The target is YjhB from Aliicoccus persicus, an ADP-ribose pyrophosphatase of the NUDIX family. Its binding site combines strands bearing nonpolar side chains with surrounding loops and helices that carry both charges.

Target sequence: MEYYKKLRAHIGTDPLILPGALAIITDSENRVLLQKRMSGLWGLPGGLMDLGESYEETVKREVYEETGMTLLEYDLMKVYSGKDQFVTEQNGDQYYAVVAVFIVQKYSGELVIDYEESLDMQFFSMSQLPEDLTARSVTFLEDYQAYMTGD

Starting design, a 90-residue minibinder: QEPLVTAAELERMLARLQRMPDSPEVRILMLYLRRFLARMGAGGNANAAADDNDFFDDGADPGSPPFQRALRELIERVERLAREDAAQQQ

Modelled complex:
Amino acid sequence: MEYYKKLRAHIGTDPLILPGALAIITDSENRVLLQKRMSGLWGLPGGLMDLGESYEETVKREVYEETGMTLLEYDLMKVYSGKDQFVTEQNGDQYYAVVAVFIVQKYSGELVIDYEESLDMQFFSMSQLPEDLTARSVTFLEDYQAYMTGD
Amino acid sequence: QEPLVTAAELERMLARLQRMPDSPEVRILMLYLRRFLARMGAGGNANAAADDNDFFDDGADPGSPPFQRALRELIERVERLAREDAAQQQ
């Protein structure tokens, strides 16, 4: 966050390129972990890359901060980038997201919600996902289902 | 069609929490109220930066149903806590 704020102090609301990493974490019942954000929408856990981090370091740090869970084995599913990743925030800030989405194969620890980071976190059945998903998460989970079936 | 929750309502909720004994629940609810107010542009802080955990929400709108549902849930939590606090003082 400090890095993002420094950039905005120099560039105002003009478009930035913002890299980040998100995780698809499933439990033994194949339910996916989602995070309820201040927008009221559910999304994948993760966040922005800090200076000097790899995407792997980003996703491990963010998941640990949000959940207390340690990612042990994970694979890059896809990097989402390009013109369809454009976002205008409520305050007028603009960016193109560059988001690495990881599939987590193995983790340790039990979910401990950090309520300063999230309004709520839950594992959801893929057949009973919440209606209030971010549009990104709908896309990510559709791609995940295709990835898991070998499409 | 329910009326939108206003910044003035959230500011009143903050004032109520400030009069209650300090506790972890009071502190987290005050944090949430301040974050929602910032996203609504209230309190003269229209330039507040988003939190780290709020990126990649595709520009969520404060008038949207998910945002409004979260605001109403927050208000209900504050009201319940205020009633419990009043009952304990008896």

All structures and binding effects described here are predicted by computation, not measured in a laboratory.

The binder's second helix lies against target Met38 and Tyr115 to Leu119. A long loop places binder Phe55 and Phe56 around target Leu48 and Tyr95, and the third helix forms salt bridges to target Lys36 and Asp132. Each mutant is compared with the template, the best design so far, initially this one.

The first mutant combines Y32K, F36Y and E73K. Binder Tyr32 and Phe36 rest on target Met38, Tyr32 also grips the Tyr115 to Leu119 stretch, and Glu73 pairs with target Lys36. The mutant ranks far worse. No reliable pose emerges, though losing a ring and setting lysine against lysine are plausible costs.

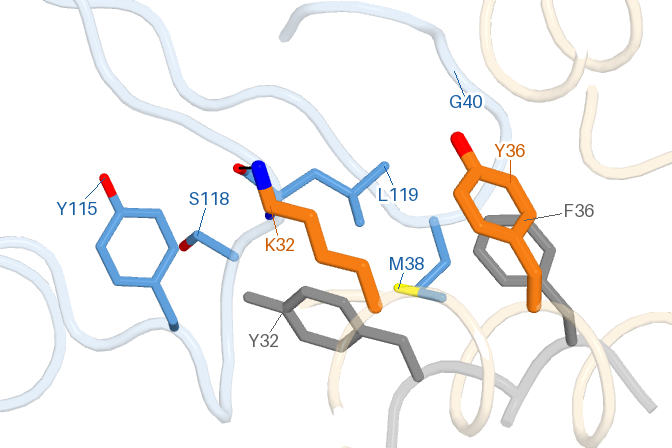
Y32K and F36Y near target Met38, Tyr115 and Leu119, with old side chains gray, new ones orange and target residues blue. Dashes in these pictures mark polar contacts in a single prediction; some don't hold up in repeat predictions, and the text doesn't count them.

G59R, R69S and E73W alter a glycine grazing target Val87 and Thr88 and the partners of target Asp132 and Lys36. Binding is predicted to weaken greatly. Arg59 pairs with target Glu89 and Trp73 touches target Leu119, apparently too little to replace the third helix's salt bridges.

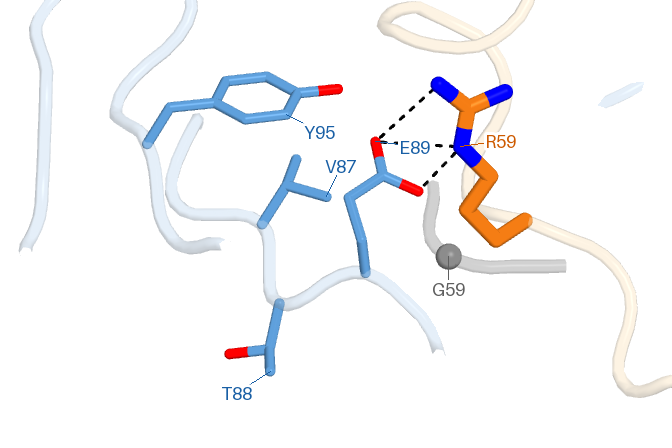
G59R near target Val87, Thr88 and Glu89.

In L31A, D52P and D58E, the original residues contact target Glu116, Met1 and Arg136, respectively. This mutant underperforms badly in silico. Without a dependable pose, the responsible substitution cannot be identified.

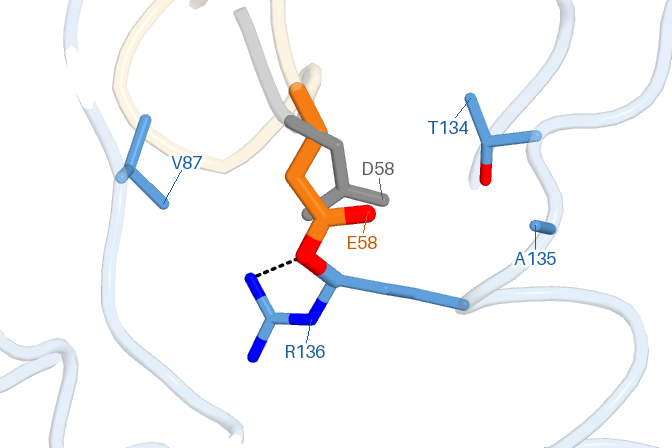
D58E near target Thr134, Ala135 and Arg136.

A49Q, D52Y and F67N replace an alanine with no lasting contact, the aspartate on target Met1 and a phenylalanine on target Ser39. A much weaker binder is expected. Its placement is uncertain, but the small, polar Asn67 may forfeit useful packing.

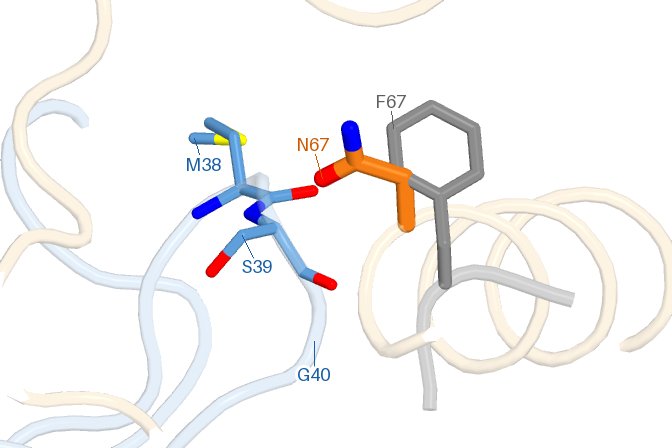
F67N laid onto the template's pose near target Met38, Ser39 and Gly40.

Y32R, A49G and A50V change the tyrosine against target Met38 and Tyr115, plus two alanines without steady contacts. The result ranks far worse. Again no pose is convincing; like lysine, arginine may be a poor substitute for the ring at 32.

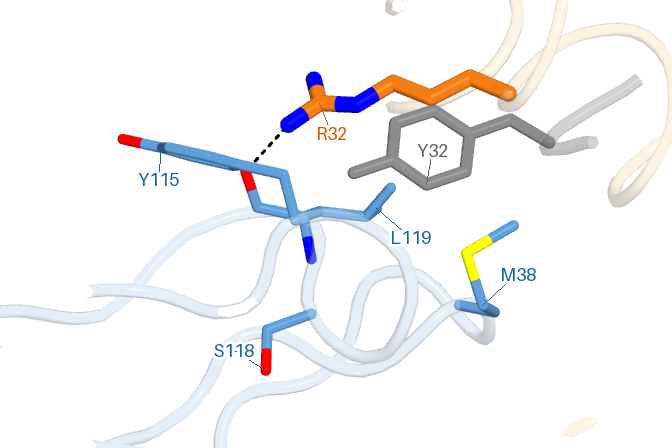
Y32R near target Met38, Tyr115 and Leu119.

A50S, D52S and A70P affect one of those alanines, the aspartate on target Met1 and an alanine brushing target Gly40 and Leu119. Binding is predicted to be much weaker. The complex is poorly defined, perhaps because proline, lacking a backbone NH, disrupts the third helix.

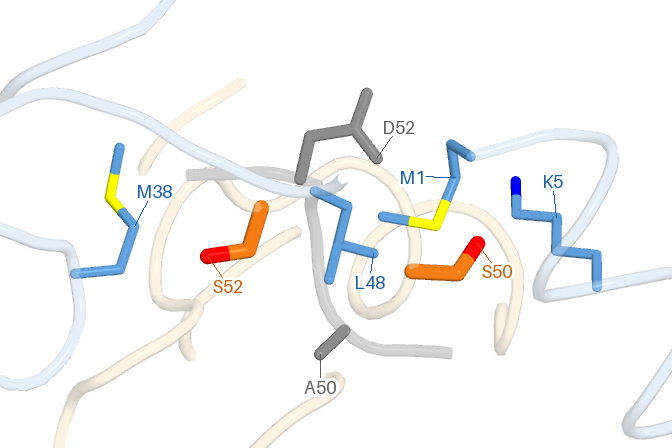
D52S and A50S laid onto the template's pose near target Met1 and Lys5.

A50V and F67W accompany F55H, which replaces a ring nestled among target Met1, Tyr4, Leu18, Leu48 and Tyr95. The mutant ranks far below the template. Val50 only skims the target and Trp67 retains the contact with target Ser39, while His55 loses Met1 and Leu18. A smaller, more polar ring probably suits this nonpolar patch less well.

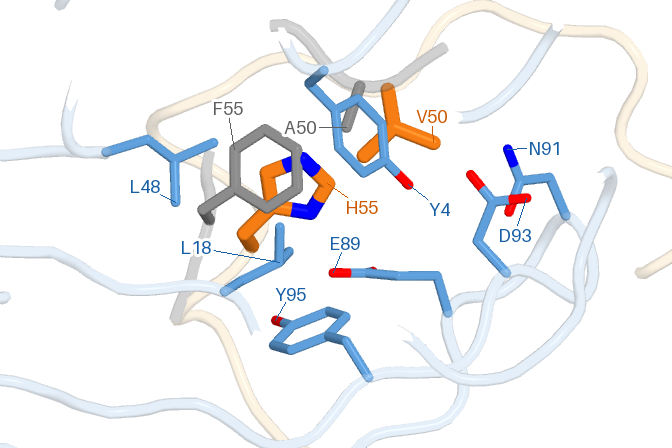
F55H and A50V near target Tyr4, Leu48, Glu89 and Tyr95.

D52P, F55W and D57L change the contact with target Met1, the same nestled ring, and an aspartate bonded to target Arg37 and Ser39. The combination is predicted to weaken binding. Pro52 still touches Met1, but Trp55 loses Met1, Tyr4 and Leu48, suggesting an awkward fit. Leu57 rests on Arg37 without the former polar bonds.

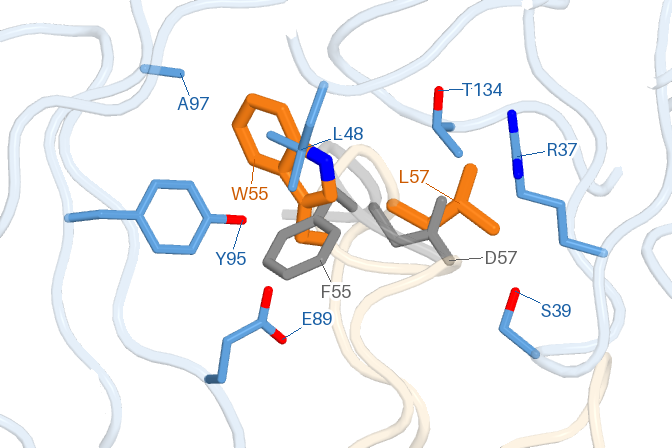
F55W and D57L near target Arg37, Ser39, Leu48 and Tyr95.

With F36M, D58S and A60L, the residues replaced touch target Met38, Arg136 and Ser39, respectively. The mutant underperforms by a wide margin in silico. Serine cannot form a salt bridge to Arg136, but with no trustworthy pose the cause stays open.

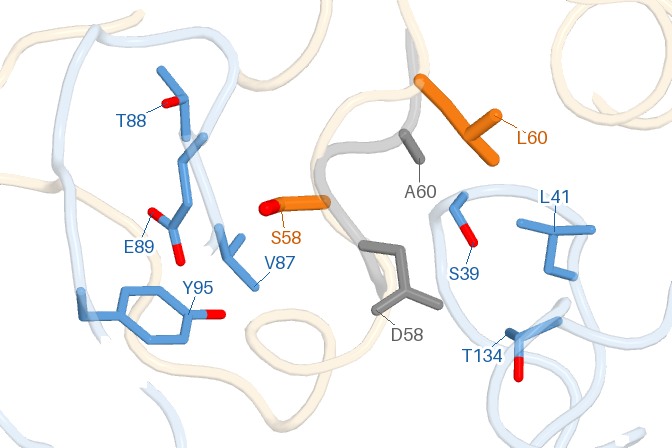
D58S and A60L near target Ser39, Leu41 and Thr134.

Y32F, A50I and E73L alter the tyrosine that hydrogen-bonds to the backbone of target Tyr115 and Ser118, the uncommitted alanine, and the partner of target Lys36. Much weaker binding is predicted. The binder shifts, bringing Phe32 to target Leu129 and Leu133 and Leu73 to target Thr139, while Ile50 finds no partner. The missing hydroxyl and charge may have helped set the original position.

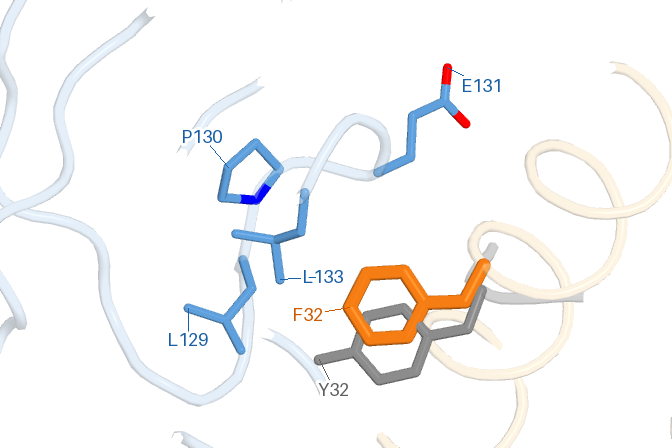
Y32F near target Leu129 and Leu133, with the old binder laid onto the new pose.

D57L, G59P and A60V act on the aspartate held by target Arg37 and Ser39, the glycine near target Val87 and the alanine on Ser39. This mutant outperforms the template in silico and replaces it. Leu57 now packs against target Val99 and Arg136, its backbone hydrogen-bonding to target Tyr95. Pro59 meets target Leu41, and Val60 covers target Met38 and Ser39. Since D57L also appeared in a poorer mutant, any benefit seems to depend on its neighbors, perhaps on proline shaping the loop.

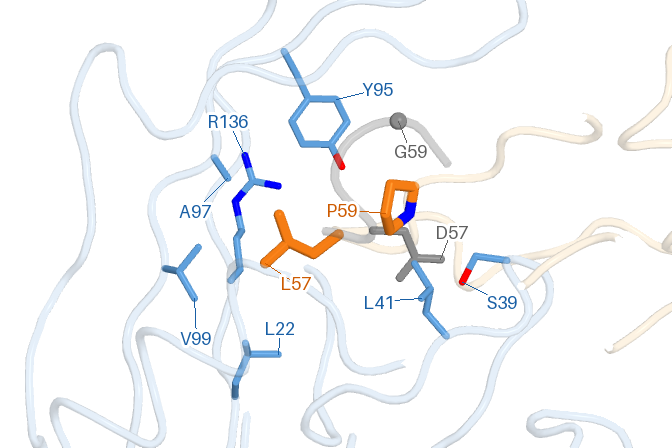
D57L and G59P near target Leu41, Tyr95, Val99 and Arg136.

On this template, A50I, F55W and P62S change the alanine still lacking a partner, the ring among target Tyr4, Leu48 and Tyr95, and a proline on target Gln90. The mutant ranks worse. Ile50 reaches target Tyr4 and Glu89 and Ser62 hydrogen-bonds to Gln90, but Trp55 is left almost out of contact. Tryptophan again seems too bulky here.

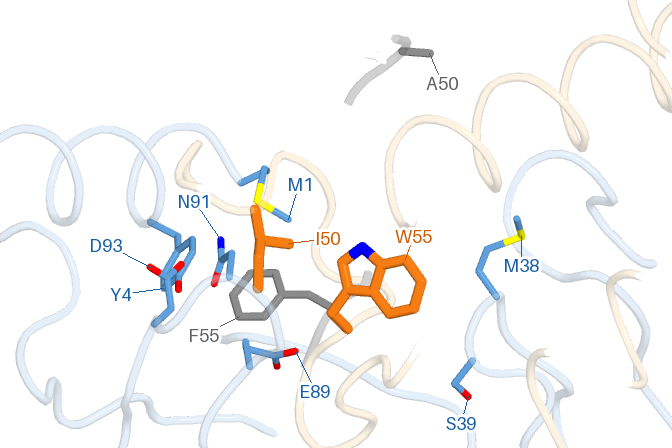
F55W and A50I near target Met1, Tyr4 and Glu89.

F36L, D54F and E73H replace a ring on target Met38 and Leu119 and the current partners of target Arg37 and Lys36. A far weaker binder is expected. The pose shifts: Leu36 keeps only Met38, Phe54 finds target Leu48, and His73 has no steady contact. The new packing probably cannot repay the lost salt bridges.

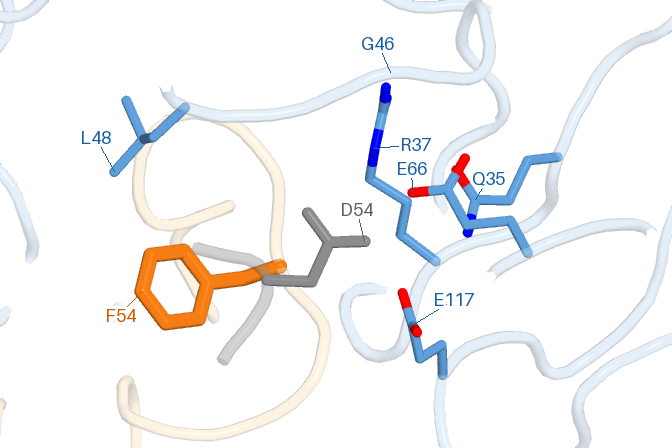
D54F near target Arg37 and Leu48.

L31K, Y32W and D54P modify the leucine on target Glu116, the tyrosine on target Tyr115 and Leu119, and the aspartate paired with target Arg37. Predicted binding is essentially unchanged, and the template stays. Lys31 pairs with Glu116, Trp32 spreads over target Met38 and Glu117 to Leu119, and Pro54 touches target Tyr4. These gains may be offset by losing the Arg37 salt bridge and binder Phe55's contacts with target Met1 and Tyr4.

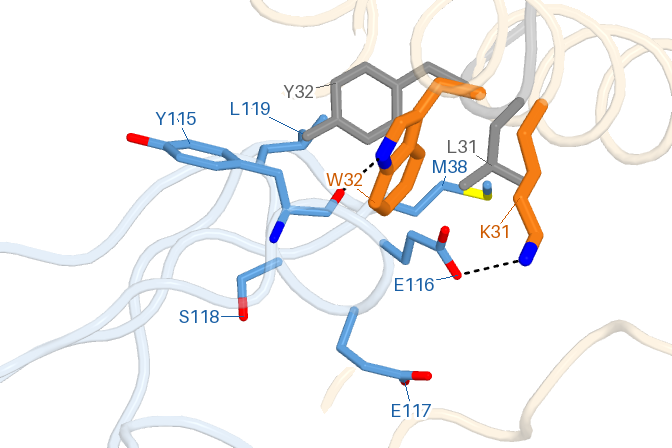
Y32W and L31K near target Met38, Glu116 and Leu119.

Y32W, A50I and N53M change the same tyrosine, the free alanine and an asparagine on target Met1. The mutant is predicted to bind more tightly and becomes the template. Trp32 makes the same broad contact, hydrogen-bonding to the backbone of target Tyr115. Ile50 lies against target Glu89, Asn91 and Asp93, Met53 stays on Met1, and binder Leu57 adds target Ala97 and Phe140. More extensive packing is the likely explanation, though no substitution can be credited alone.

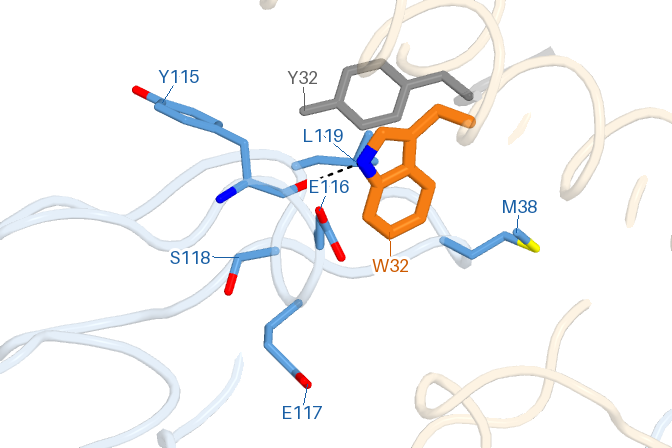
Y32W near target Met38, Tyr115, Glu117 and Leu119.

This mutant is the best overall. Carrying Y32W, A50I, N53M, D57L, G59P and A60V, it ranks far better than the start and has a confidently predicted interface.

Final design: QEPLVTAAELERMLARLQRMPDSPEVRILMLWLRRFLARMGAGGNANAAIDDMDFFLDPVDPGSPPFQRALRELIERVERLAREDAAQQQ

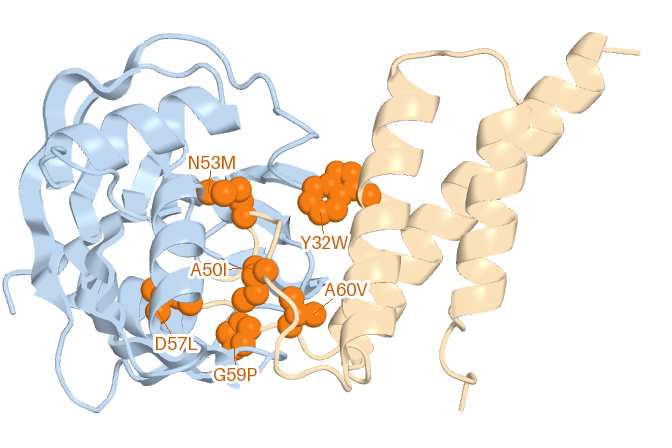
The final complex, with the target pale blue, the binder pale orange and side chains differing from the start as orange spheres.

The predictions favor a binder whose loop lays nonpolar side chains across the target's strands: Phe55 on Leu48 and Tyr95, and Phe56 and Leu57 on Ala97 and Val99. Pro59 and Val60 accompany that arrangement, with Ile50 and Met53 extending it. Binder position 32 appears to need an aromatic hydrogen-bond donor, with Phe36 beside it on target Met38. Binder Arg69 and Glu73 supply charges complementary to target Asp132 and Lys36. Although substitutions were only tested in groups, the predictions argue against histidine or tryptophan at 55, a positive charge or phenylalanine at 32, proline in the middle of the third helix, and removing the acid at 73.